# Variants of an antibody Fv against an HPF/RaiA family protein

Our target was an HPF/RaiA family ribosome-associated protein from Burkholderiales.

Target sequence: MQVFFNSRHPLATDLRPLAERRVRFVLRRLGWLVPRAEVQLSDVNGPRGGIDKRCQVELRTEGAGSVVVTAVASDWRTALDSALARAARFLMRQWRRANDARRMRQRLAQRERATP

Starting Fv, with heavy chain (HC) and light chain (LC) each numbered sequentially: VH: EVQLLESGGGLVQPGGSLRLSCAASGFTVSSYSMSWVRQAPGKGLEWVSSIYEALGDAYYADSVKGRFTISRDNSKNTLYLQMNSLRAEDTAVYYCAREYYDEDSNSERIDVWGQGTTVTVSS VL: QAVLTQPASLSASPGASASLTCTLRSGVRVGDRNIYWYQQKPGSPPQYLLRYYSDSDKQQGSGVPSRFSGSKDASANAGILLISGLQSEDEADYYCMIPLVISDVFGGGTKLTVL

Predicted starting complex, target first:
């Protein structure tokens, strides 16, 4: 899994090592599905002392397209962790749905063979 | 220093319930992914359930889904497995296990096992 | 079809080598996976031995002798545990494991007898 990091805010640039560690940790069981992950950090002009740190996570999957999730929080770590958790849960749900559909097709094929 | 101690096993009739406990010491249970792994007499290891630190979600083997519930109580530093509608095939030693994340290799392994607690489901 | 398949038993002489295989089912590529190995002696919980991904990405468990090593056979779609210089204390059950998306999947285990 390759991890890419982009920052549009000078103070967020120092977070590259943290972002890479968090991506690899959260996706540790999904790495074989996700050859590429991209993290973008930015600052949205929110209210003073408000929720103004934005993180976008894009997960490119092998053969299943991309998952893009955005989170906003009062600090970079929280925005990053929230975006990663939501992206991973979405990917797990997609993976489980694909497995359920495969099992359903196998059951239908067995029933068609069993009925003349 | 890191230790897991299971309790709550015993003899129970089919259809009965038990709650297993796993007391953790030397670490905070909420900081790690935690698992239950069982072993029937003379058989191999079978994963039962995990609760994942990063997501907080719980997952189950198909054989126990809908009957078993994994949970944790952070104030008691304890992991639980609530087992309902028990069947003879649930007879096993149940191990509590900690998943250790190695940041340098980006890998995760079971590094601590409890001694196990025995559940026997018999008429 | 089981996700991981191990032979039920294997015998080897003291001082020889044993090669324990863990075959992944079709659709799960061994090249994409960390393969974990656990040893279990009678009356004891399992213990972590090692992890193998590649020759440059592997890890020996604490206190595990260097005569235990991991590899892969891509043509057989299998992980391999090699035990060289077999000793009587190596007689045990050996499990391979892979972490899938939500589960820890174990092989059926191999009972190694040292004759």
């Amino acid at each position: 899994m390759q991890v890419f990091f982009n920052s549009r805010h000078p103070l967020a640039t120092d977070l590259r090592p943290l972002a890479e560690r968090r991506v690899r940790f959260v996706l540790r069981r999904l790495g074989w599905l996700v050859p590429r992950a991209e993290v973008q950090l930015s600052d949205v002009n929110g209210p003073r002392g408000g929720i103004d740190k934005r993180c976008q996570v894009e997960l490119r999957t092998e053969g299943a397209g991309s998952v893009v999730v955005t989170a906003v929080a009062s600090d970079w770590r929280t925005a990053l962790d929230s975006a990663l958790a939501r992206a991973a849960r979405f990917l797990m749900r997609q993976w489980r749905r694909a497995n359920d559909a495969r099992r359903m097709r196998q059951r239908l094929a067995q029933r068609e063979r069993a009925t003349p | 220093e890191v230790q897991l101690l299971e309790s709550g096993g015993g003899l129970v009739q089919p259809g009965g319930s038990l709650r297993l406990s796993c007391a953790a010491s030397g670490f905070t249970v909420s900081s790690y992914s935690m698992s239950w792994v069982r072993q029937a007499p003379g058989k191999g290891l079978e994963w039962v359930s995990s609760i994942y630190e990063a997501l907080g979600d719980a997952y189950y083997a198909d054989s126990v889904k809908g009957r078993f519930t994994i949970s944790r109580d952070n104030s008691k530093n304890t992991l639980y497995l609530q087992m309902n509608s028990l069947r003879a095939e649930d007879t096993a030693v149940y191990y509590c296990a900690r998943e250790y994340y190695d940041e340098d290799s980006n890998s995760e392994r079971i590094d601590v096992w409890g001694q196990g607690t025995t559940v026997t489901v018999s008429s | 079809q089981a996700v991981l398949t191990q032979p039920a038993s294997l015998s080897a002489s003291p001082g020889a080598s044993a090669s324990l295989t863990c075959t992944l089912r079709s659709g799960v590529r061994v090249g994409d996976r960390n393969i974990y190995w656990y040893q279990q002696k009678p009356g004891s919980p399992p213990q972590y031995l090692l992890r193998y991904y590649s020759d440059s990405d592997k890890q020996q468990g604490s206190g595990v002798p260097s005569r235990f090593s991991g590899s892969k056979d891509a043509s057989a779609n299998a992980g391999i545990l090699l035990i060289s210089g077999l000793q009587s204390e190596d007689e045990a059950d050996y499990y391979c494991m892979i972490p899938l998306v939500i589960s820890d999947v174990f092989g059926g285990g191999t009972k190694l007898t040292v004759l």

All structures and outcomes here were computed rather than measured, and real binding may differ.

## 1. LC I102M

When we introduced LC I102M, what we saw was looser predicted binding. In CDR-L3, the isoleucine had only grazed target R29. With methionine, the complex could not be modelled reliably, so we had no contacts to explain the loss. The starting design remained our reference.

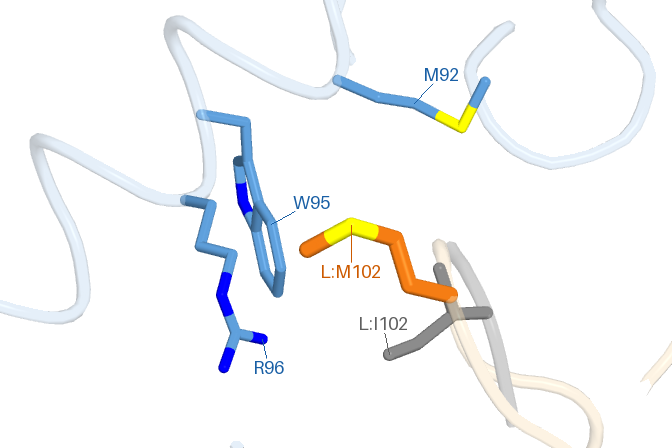
LC I102M beside target M92, W95 and R96, with the old side chain gray, the new one orange and target residues blue. Each close-up shows one of several predicted models, with close polar atoms joined by dashes; the discussion ignores those that don't recur across predictions.

## 2. HC A54F

With HC A54F, the complex was predicted to be tighter. This CDR-H2 alanine had touched only target F25, whereas phenylalanine also reached V26, D81, L84 and A85 on the target's helices. Covering that largely hydrophobic patch apparently outweighed losses nearby, including a hydrogen bond and a salt bridge to target R89. This variant became the reference.

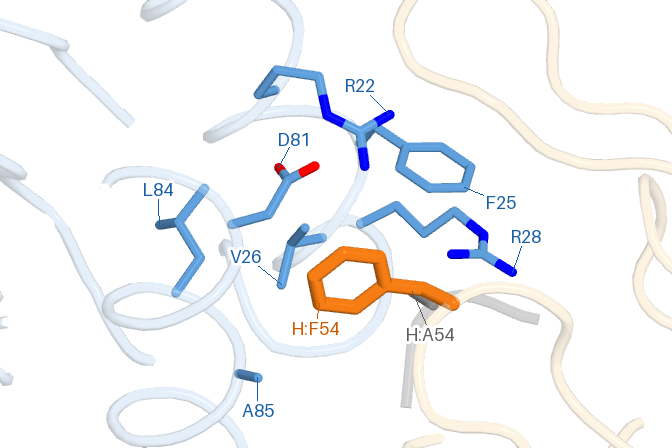
HC A54F among target R22, F25, V26, R28, D81, L84 and A85.

## 3. HC E53L and HC E103Y

Within the binder, HC E53L and HC E103Y together increased predicted affinity. In CDR-H2, leucine stayed against target F25 and exchanged the glutamate's salt bridge to target R28 for a backbone hydrogen bond. In CDR-H3, tyrosine still lay against target R21, but without the salt bridge. HC L55 and HC D57 also recovered their bonds to target R89. We could not credit either mutation alone, and both went into the reference.

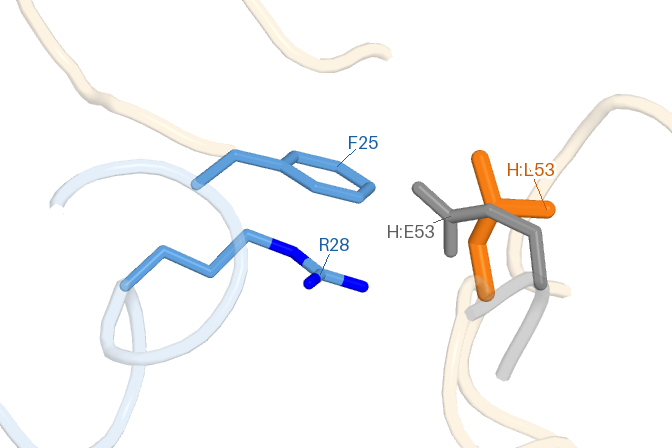
HC E53L with target F25 and R28.

## 4. HC D57E

On introducing HC D57E, we saw predicted binding hold about steady. Either acid at this CDR-H2 position formed a salt bridge with target R89, although the variant lost the backbone hydrogen bond between HC L55 and that arginine. The extra length seemed to offer nothing, and aspartate stayed.

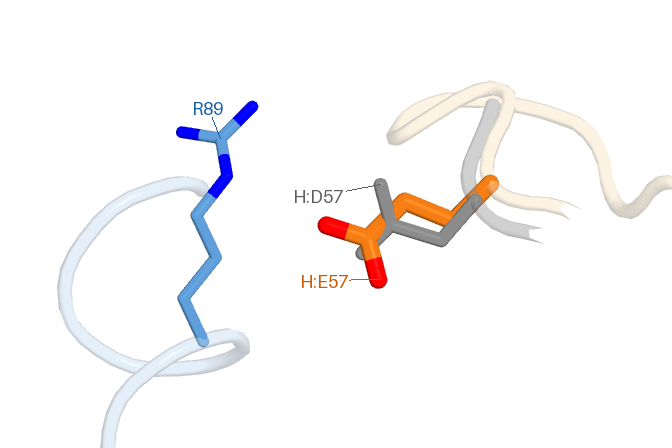
HC D57E with target R89.

## 5. HC Y100L

When HC Y100L was introduced, the modelled complex was far weaker. Yet neither side chain at this CDR-H3 position made steady contact with the target. Elsewhere, hydrogen bonds were lost between HC L53 and target R28, and between HC N106 and target R24. Perhaps the tyrosine supported the shape of the binding loops. The reference kept it.

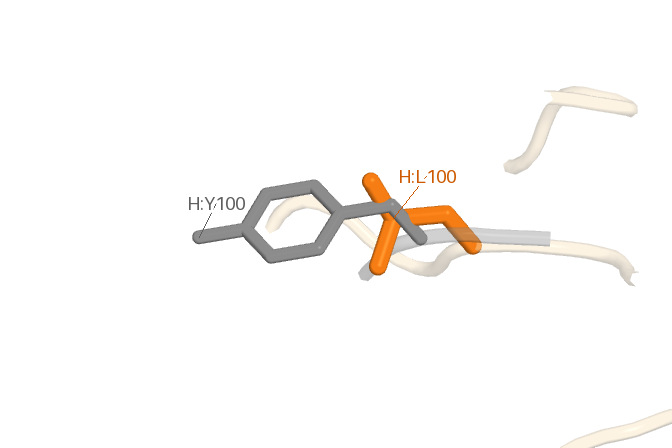
HC Y100L, with no target residue near enough to draw.

## 6. LC R33I

The LC R33I mutation left predicted affinity essentially unaltered. Isoleucine rested against target W32 as the CDR-L1 arginine had, suggesting that this contact needed a hydrocarbon surface more than a charge. LC V28 and LC L100 also gained contacts with that tryptophan, to no evident benefit, and the reference stood.

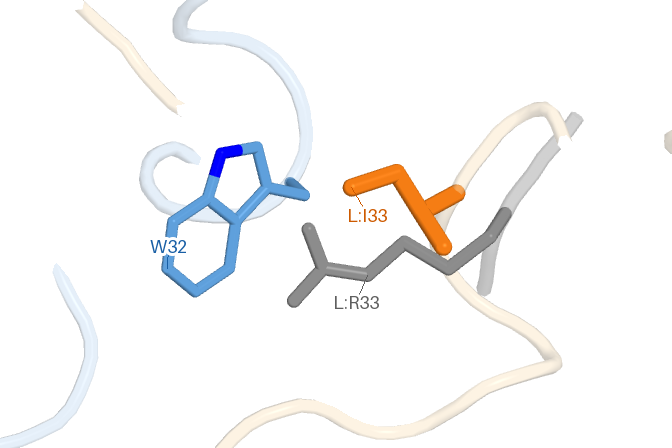
LC R33I with target W32.

## 7. HC Y52F

When we introduced HC Y52F, what we saw was much the same predicted binding. The CDR-H2 tyrosine had leaned on target R29 and hydrogen-bonded to it, while phenylalanine preserved only the packing. We could infer that the hydroxyl contributed little. The mutation was not carried forward.

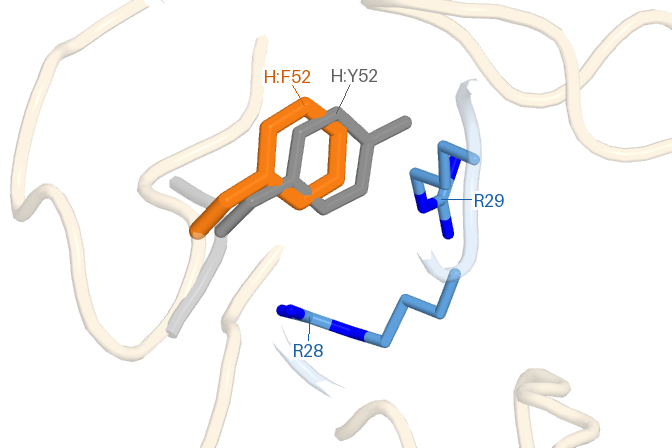
HC Y52F with target R28 and R29.

## 8. HC L53M and LC P99S

With HC L53M and LC P99S introduced together, the complex was predicted to be weaker. Methionine still met target F25 but lost the backbone hydrogen bond to target R28. In CDR-L3, serine hardly reached target R29, just like proline. Meanwhile, HC S33 lost its hydrogen bond to target R28, and HC F54 lost touch with target V26 and D81. The HC may have been seated less well, but either mutation could have been responsible. Neither was kept.

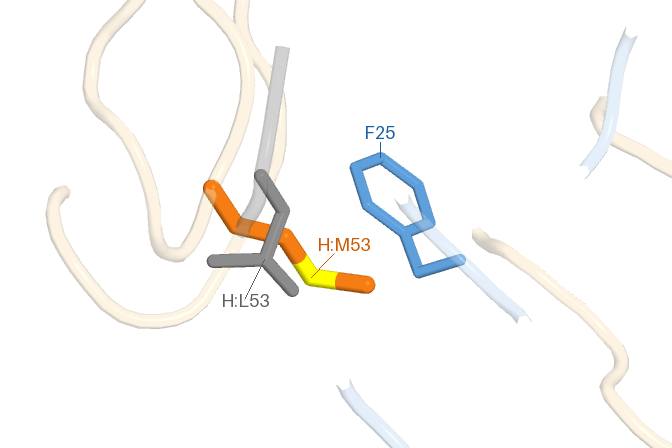
HC L53M with target F25, the old binder laid onto the new pose.

## 9. LC R33W

Within the binder, LC R33W sharply decreased expected affinity. Arginine had packed against target W32, and the variant gave no dependable arrangement to compare. Since isoleucine had been tolerated, the bulk of tryptophan was a likelier cause than the missing charge. Arginine stayed.

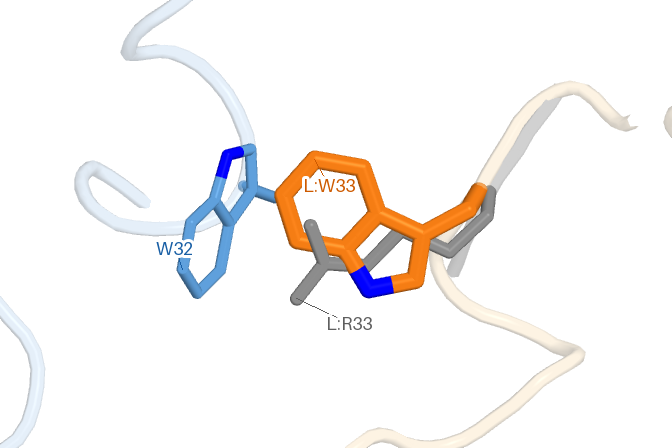
LC R33W with target W32, the variant laid onto the reference's pose.

## 10. HC N106E and LC L100E

On introducing HC N106E and LC L100E, we saw far looser predicted binding. The CDR-H3 asparagine had rested on target R24 and hydrogen-bonded to its backbone, while the CDR-L3 leucine had just brushed target R29. The variant could not be placed with confidence, and we could not separate the two effects. Adding acids was evidently no sure route against this arginine-rich surface. The reference was unchanged.

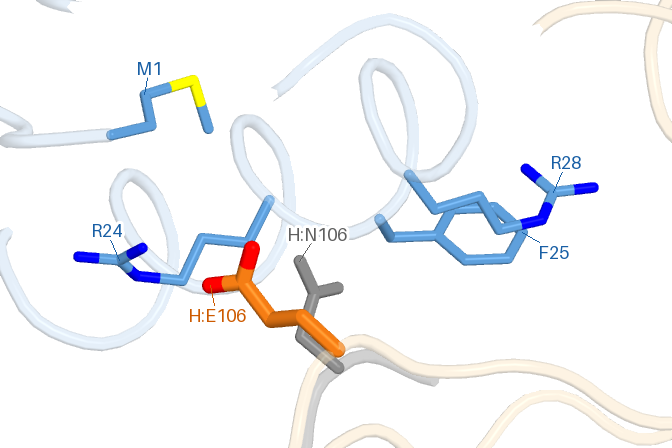
HC N106E with target M1, R24, F25 and R28, the variant laid onto the reference's pose.

## 11. HC Y52D

When HC Y52D was introduced, the modelled complex was tighter. Aspartate gave up the tyrosine's contacts with target R29 and formed a salt bridge with neighbouring R28. LC L100 gained packing against target W95 and LC V101 a backbone hydrogen bond to target R29, while HC L53 and HC E99 lost their bonds to target R28 and R29, respectively. Since phenylalanine had made little difference here, the new charge pair was a plausible source of the gain. This became the reference.

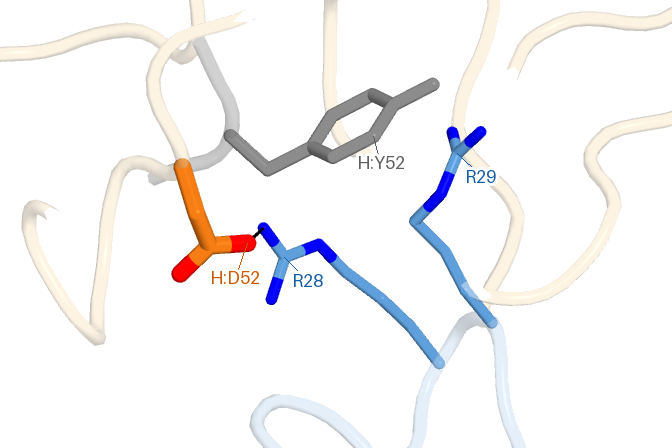
HC Y52D with target R28 and R29.

## 12. HC Y101N

The HC Y101N mutation greatly decreased predicted affinity. This CDR-H3 tyrosine had lain against target F25 and R28. No trustworthy structure emerged for the variant, but a small polar amide probably could not replace the ring's broad face. Tyrosine was retained.

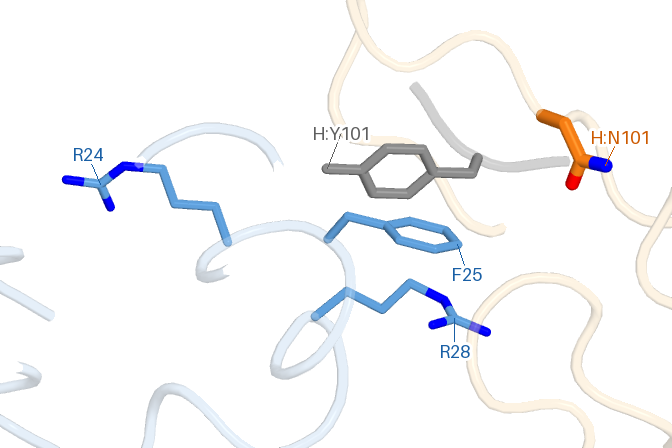
HC Y101N with target R24, F25 and R28, the variant laid onto the reference's pose.

## 13. LC I102M

When we introduced LC I102M again, now into the current reference, predicted binding stayed about level. Here isoleucine touched target R96, and methionine extended to target M92 and W95 as well. However, LC L100 lost its contact with that tryptophan, and bonds around target R29 were reshuffled, so gains and losses may have cancelled. The same mutation had hurt the starting design, suggesting that its effect depended on its surroundings. Isoleucine stayed.

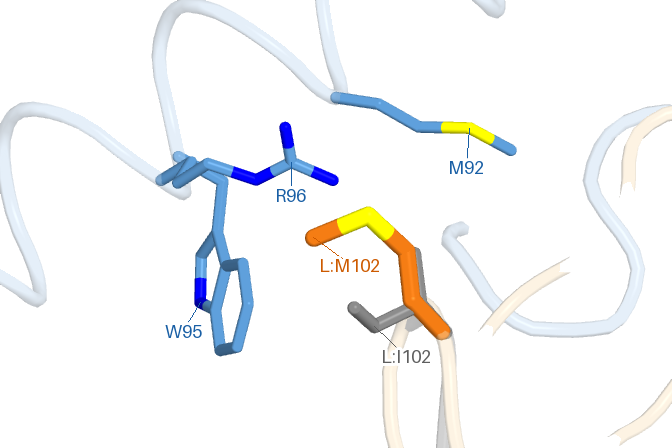
LC I102M with target M92, W95 and R96.

## 14. HC F54I

With HC F54I, the complex was predicted to be far weaker. Isoleucine held on to target F25 and V26 but lost target R22, D81, L84 and A85. Like alanine, it was hydrophobic, yet apparently lacked the reach to span this patch. The reference kept phenylalanine.

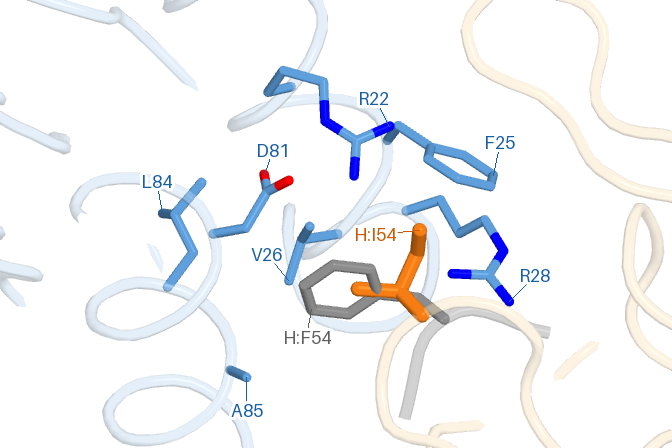
HC F54I among target R22, F25, V26, R28, D81, L84 and A85.

## What the predictions favored

The best design was variant 11, which carried HC Y52D, E53L, A54F and E103Y. It was predicted to bind far better than the start, with moderate confidence in the modelled interface.

Final sequence: VH: EVQLLESGGGLVQPGGSLRLSCAASGFTVSSYSMSWVRQAPGKGLEWVSSIDLFLGDAYYADSVKGRFTISRDNSKNTLYLQMNSLRAEDTAVYYCAREYYDYDSNSERIDVWGQGTTVTVSS VL: QAVLTQPASLSASPGASASLTCTLRSGVRVGDRNIYWYQQKPGSPPQYLLRYYSDSDKQQGSGVPSRFSGSKDASANAGILLISGLQSEDEADYYCMIPLVISDVFGGGTKLTVL

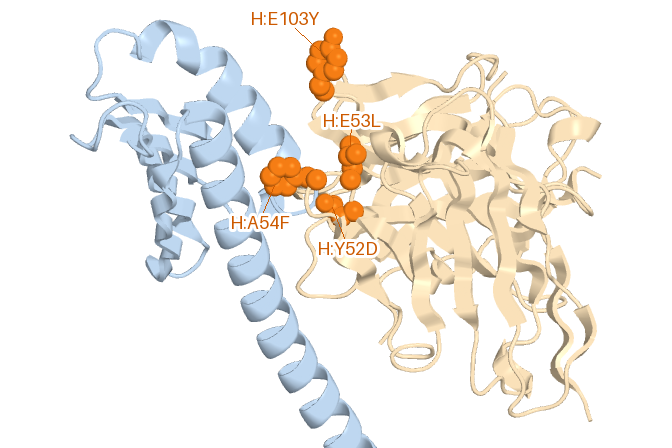
The final complex, with the target pale blue, the binder pale orange and side chains differing from the start as orange spheres.

So what did this target want? The predictions favored aromatic rings around target F25, with HC F54 spanning the helical patch and HC Y101 also covering target R28. They favored an acid at HC 52, which joined HC E108 and LC D104 around the target's R28 and R29, and accepted either acid at HC 57, facing target R89. Hydrophobic LC L100 and LC V101 covered target W32 and W95, though neither was varied alone.

The predictions argued against smaller, nonaromatic residues at HC 54 and HC 101, tryptophan at LC 33, and the paired acids at HC 106 and LC 100. They also disfavored HC L53M combined with LC P99S. And they favored keeping HC Y100, a residue that mattered without steadily touching the target at all.